Client: The target is a peptidase M15C domain-containing protein: MSQFQLSKRSEQRLMGVHPDLQNVVRLAITLTEVDFCVTEGVRTAERQRELVAKGASTTTNSRHIPKKPAARPELGPVSHAVDLAAMIGAEVRWDWPLYHKLADAMKTAAFKLKVPIAWGGDWTSFKDGPHFELDRKAYP
The starting design is a 68-residue minibinder: RSAELEDLVAALMQGDAEEAGRALARVFDAGVPVTFESIFRFLDNMPSPNLAEVREAIEREIRRRAAQ
How does it sit on the target?

Consultant: Every structure and effect here is computed by a predictive model, and none is measured. Binder helix 1 sets E6 and D7 by target R9 and R13, A10 and M13 against target T39, and L5 and V9 against target V92. Binder helix 3 and the following loop gather around target W94.

Client: Binder S38, in helix 3, only grazes target E91. What does S to D at position 38 do to affinity?

Consultant: It leaves predicted affinity about the same. D38 just brushes target V92, so the charge seems to find no partner. The starting design remains the parent, the best so far, on which changes are made.

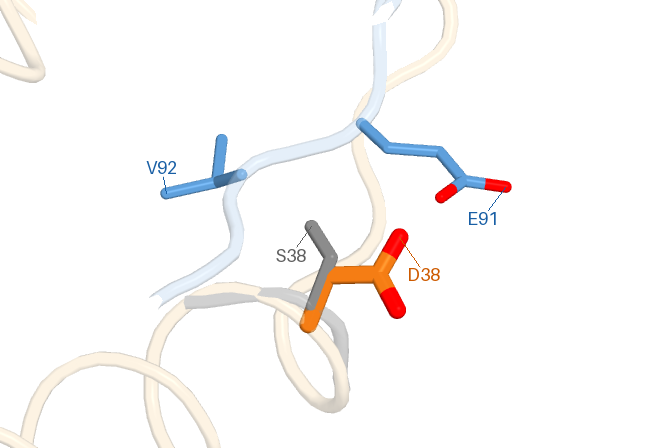
S to D at position 38, with the old side chain gray, the new one orange, and target E91 and V92 blue. Throughout, dashed lines are the polar contacts of just the one model drawn; the text follows the consensus of the predictions, so the two can differ.

Client: Binder A10 rests on target T39. Does A to S at position 10 impair binding?

Consultant: No, predicted binding is left intact. Serine adds a hydrogen bond to the T39 backbone, perhaps only repaying the cost of taking its hydroxyl out of water. The parent stays.

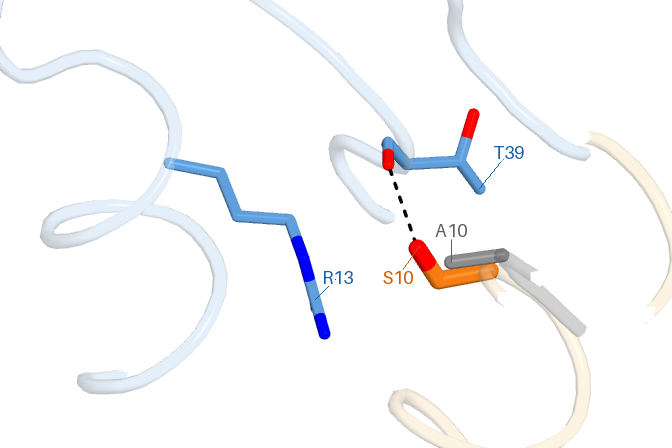
A to S at position 10, with target R13 and T39.

Client: Binder R1 hydrogen-bonds to the backbones of target Q5 and F36, pairs with D35 and touches M87. Binder N45 lies against target W94. Describe the effect of R to L at position 1 with N to I at position 45.

Consultant: Predicted affinity falls. The pose shifts, with L1 on target M87 and V92, and I45 on target W94, W96 and Y99. These greasy contacts may not repay the lost polar ones, though the two changes are not separated here.

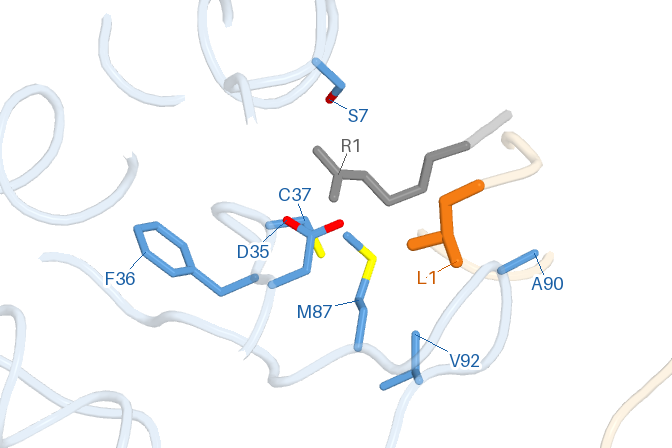
R to L at position 1, with target D35, F36, M87 and V92.

Client: Binder Q14, in helix 1, touches target E40 and hydrogen-bonds to the T39 backbone and, through its own backbone, to R47. Where does Q to M at position 14 land relative to the parent?

Consultant: On par in the prediction, so it is not kept. Methionine lies against target E40 and L51, and that packing may offset the lost hydrogen bonds.

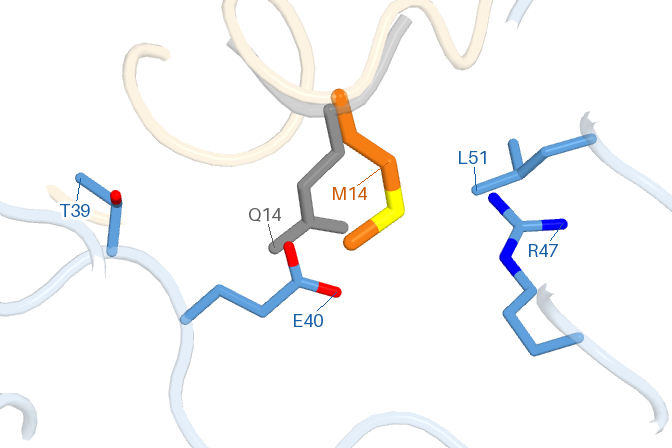
Q to M at position 14, with target T39, E40, R47 and L51.

Client: Binder E6 hydrogen-bonds to target S7 and S10 and touches R9 and C37, while binder loop residue P49 meets target A56. Is binding preserved with E to D at position 6 and P to L at position 49?

Consultant: No, predicted binding is reduced. D6 keeps target S7 and R9 but loses S10 and C37, and L49 moves to target S57 and T58. The shorter acid or a looser loop could be responsible.

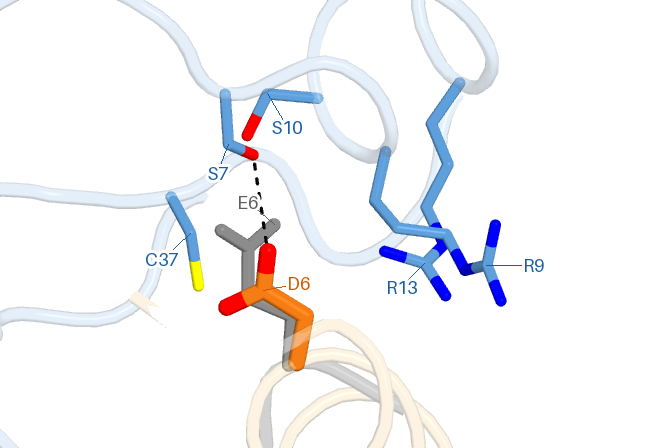
E to D at position 6, with target S7, R9, S10 and C37.

Client: Given binder R1's salt bridge to target D35 and its bonds to the target backbone, what does R to M at position 1 do alone?

Consultant: It reduces predicted affinity. Methionine retains only the contact with target M87, suggesting that a flexible, nonpolar chain does not make up for arginine's polar links.

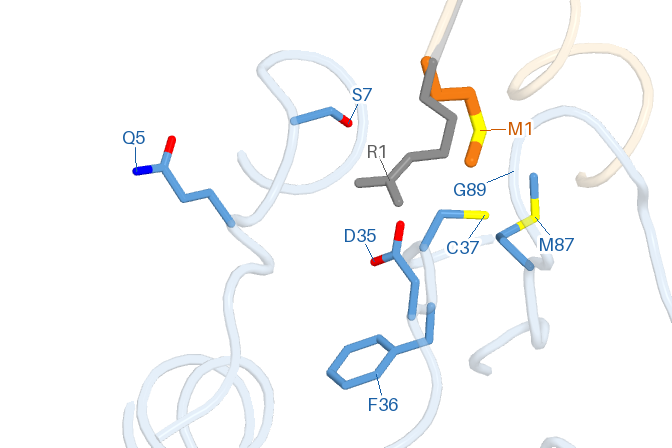
R to M at position 1, with target Q5, D35, F36 and M87.

Client: Binder A10 contacts only target T39. Does A to V at position 10 impair binding?

Consultant: No, it improves predicted binding. Valine reaches target R13 as well as T39, and binder E6 gains a salt bridge to R13. The branched side chain probably fills space that alanine and serine leave open. This design becomes the parent.

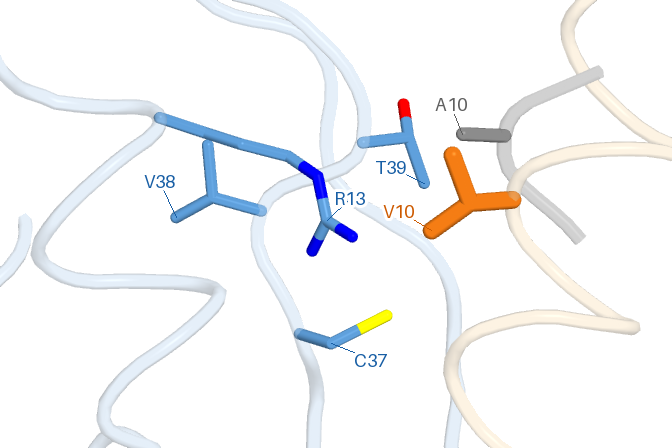
A to V at position 10, with target R13 and T39.

Client: In this parent, binder D7 lies against target R9 and forms a salt bridge with it. Describe the effect of D to Q at position 7.

Consultant: Predicted affinity falls. Glutamine hydrogen-bonds to target R13 but gives up R9. A neutral amide likely suits this arginine-rich patch less than an acid does.

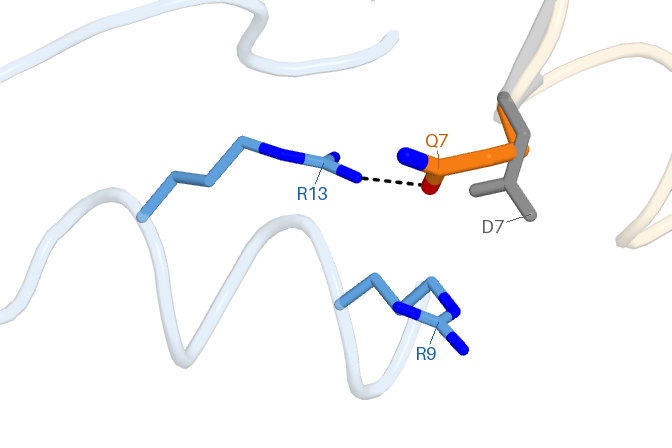
D to Q at position 7, with target R9 and R13.

Client: Binder L5 nestles against target M87 and A90. Where does L to W at position 5 land?

Consultant: Far below the parent in predicted binding. Tryptophan touches A90 and bonds to its backbone but leaves M87, while binder E6 loses target S10 and C37. The bulky ring may push this end of helix 1 out of place.

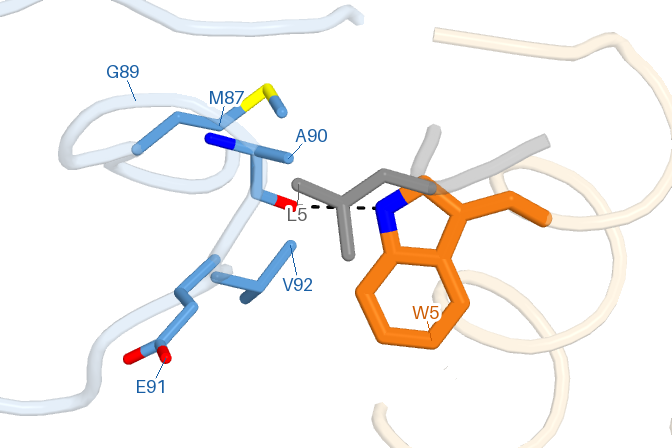
L to W at position 5, with target M87 and A90.

Client: Binder R1 now engages target D35 and the Q5 backbone, and binder F42, in helix 3, covers target V92, R93 and W94. Is binding preserved with R to P at position 1 and F to A at position 42?

Consultant: Preserved and improved, the prediction says. P1 rests on target D35 and M87, A42 keeps target V92 and R93, and binder I39 gains V92. Proline may steady the start of helix 1, or alanine may let helix 3 settle closer, but neither can be credited alone. Both join V10 in the new parent.

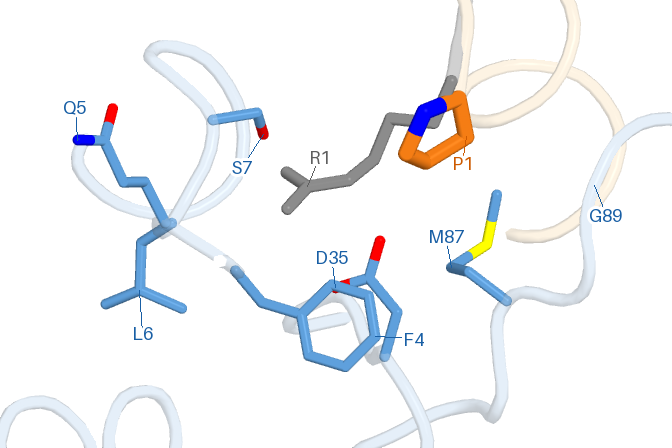
R to P at position 1, with target Q5, D35 and M87.

Client: Binder L8 skims target V92, and binder V10 sits on target R13 and T39. What does L to V at position 8 with V to A at position 10 do to affinity?

Consultant: It sharply reduces predicted affinity. V8 has no lasting target contact, A10 loses R13, and binder I39 and A42 come off V92. Trimming both helix 1 residues may unsettle how the two helices sit.

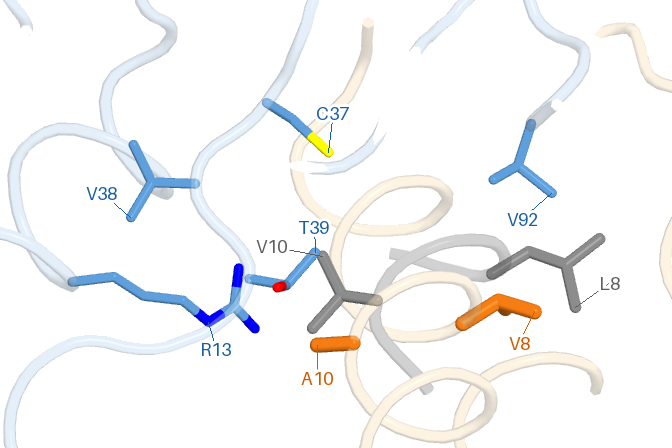
L to V at position 8 and V to A at position 10, with target R13, T39 and V92.

Client: Binder N45, in helix 3, now makes only glancing contact with target W94. Does N to D at position 45 impair binding?

Consultant: Yes, predicted binding is impaired. D45 finds no stable partner, and the following binder loop loses target L51 and K54. A negative charge may be unwelcome near target D95.

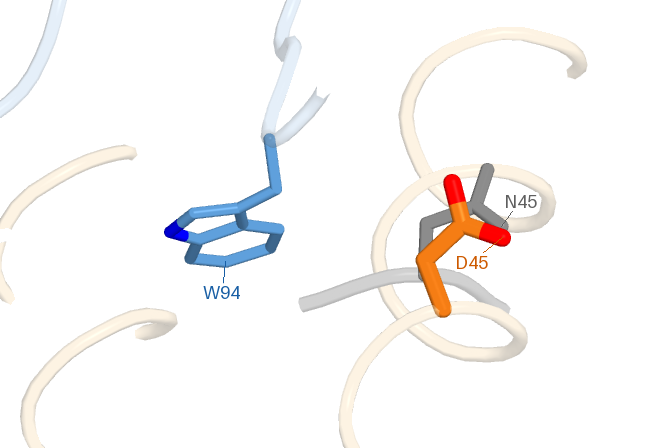
N to D at position 45, with target W94.

Client: Binder A3 hardly reaches target R9, while binder V10 meets target R13 and T39. Describe the effect of A to E at position 3 with V to Y at position 10.

Consultant: Predicted affinity falls steeply, although E3 forms a salt bridge with R9. Y10 still touches R13 and T39, but binder Q14 loses its bond to the T39 backbone, and binder I39 leaves target V92. Crowding by tyrosine is plausible, though it is not isolated.

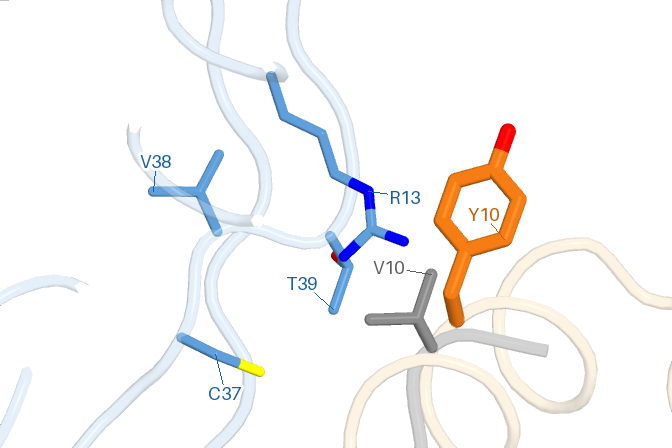
V to Y at position 10, with target R13 and T39.

Client: Binder L12, in helix 1, brushes target V92, and binder A42 lies on target V92 and R93. Where does L to F at position 12 with A to E at position 42 land?

Consultant: Far below the parent in the prediction. The binder cannot be placed reliably, so there are no contacts to explain the drop or single out either change.

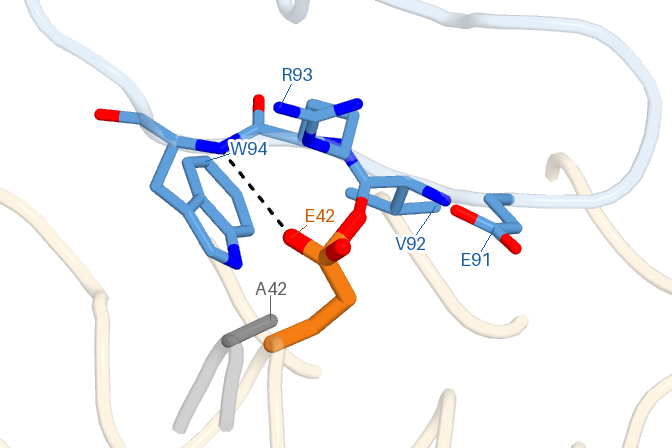
A to E at position 42, with target E91, V92, R93 and W94.

Client: Binder N45 sits at the fringe of target W94. Is binding preserved with N to E at position 45?

Consultant: No, predicted binding is reduced. Glutamate comes close to the like charge of target D95, and the binder loop again loses target L51 and K54. Repulsion would fit the results for both acids.

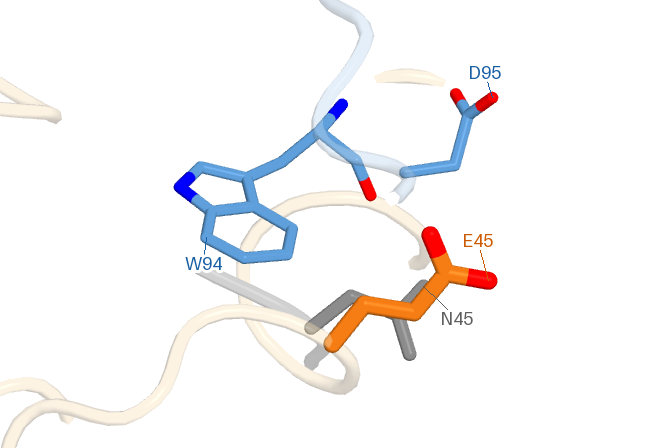
N to E at position 45, with target W94 and D95.

Client: Binder L5 still contacts target M87 and A90. What does L to R at position 5 do to affinity?

Consultant: It raises predicted affinity. Arginine lies along target G89 and A90 and hydrogen-bonds to the G89 backbone. Binder T35 also gains a backbone-to-backbone bond with A90, and binder L12 settles on target V92. A slender chain with a polar tip seems to follow this loop better than leucine or tryptophan. This becomes the parent.

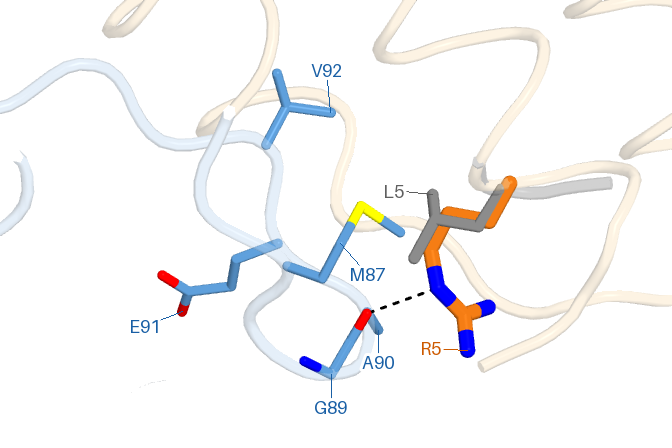
L to R at position 5, with target M87, G89 and A90.

Client: Binder M46, in the loop after helix 3, leans on target W94. Does M to Y at position 46 impair binding?

Consultant: Yes, predicted binding is impaired. Tyrosine keeps W94 and adds target P130, but binder N45 loses its packing on W94 and its bond to that residue's backbone, and binder A42 loses target R93. The ring probably displaces its neighbors.

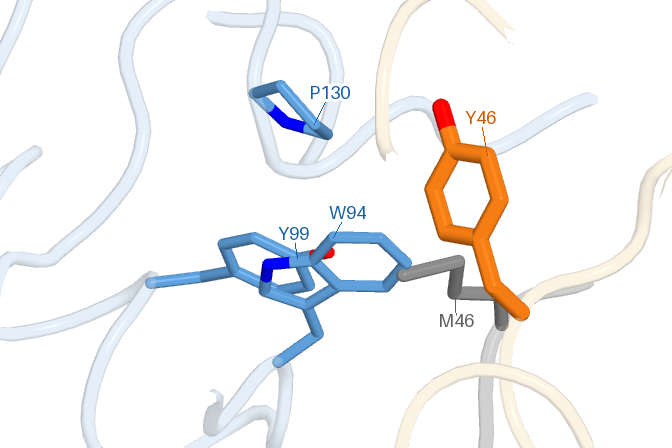
M to Y at position 46, with target W94, Y99 and P130.

Client: Binder V10 still spans target R13 and T39. Describe the effect of V to A at position 10 alone.

Consultant: Predicted affinity falls, so valine stays. Alanine touches only T39, and binder E6 loses its salt bridge to R13. This mirrors the earlier gain and suggests that valine helps position that arginine.

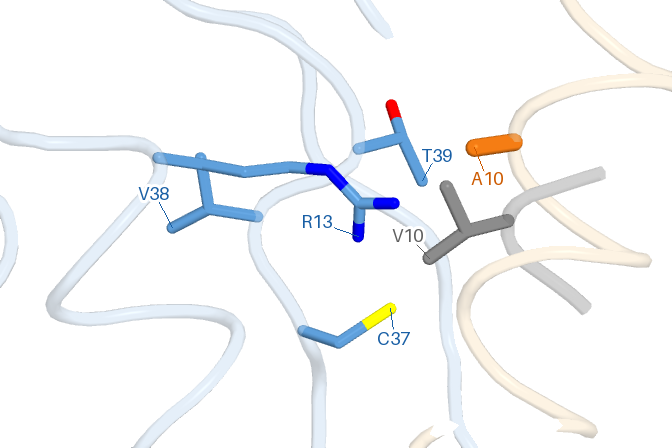
V to A at position 10, with target R13 and T39.

Client: Which design is best overall?

Consultant: The one with R to P at position 1, L to R at position 5, A to V at position 10 and F to A at position 42. Its interface is confidently modelled, and its predicted binding is far better than the starting design's. Its sequence is: PSAEREDLVVALMQGDAEEAGRALARVFDAGVPVTFESIFRALDNMPSPNLAEVREAIEREIRRRAAQ

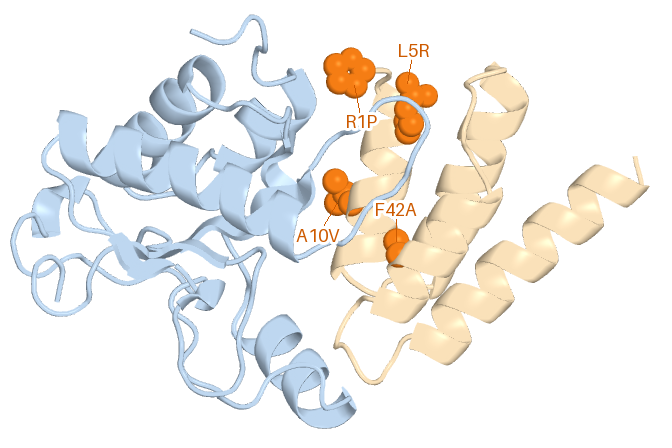
The whole final complex, with the target pale blue, the binder pale orange, and side chains that differ from the start as orange spheres.

Client: What does this target want from a binder?

Consultant: On binder helix 1, the predictions favor acids at positions 6 and 7 facing target R9 and R13, a compact branched valine at 10 against target R13 and T39, and arginine at 5 along target G89 and A90. Proline at 1 and alanine at 42 are favored as a pair. Binder L12, I39 and A42 give target V92 a nonpolar surface, while binder M13, N45, M46 and P47 surround target W94.

The predictions disfavor acids at binder position 45, near target D95, as well as neutral glutamine at 7 and methionine at 1. Every design adding an aromatic ring, at 5, 10, 12 or 46, fares worse, although those at 10 and 12 come with a second change. An added contact seems to help most when the neighboring ones largely survive.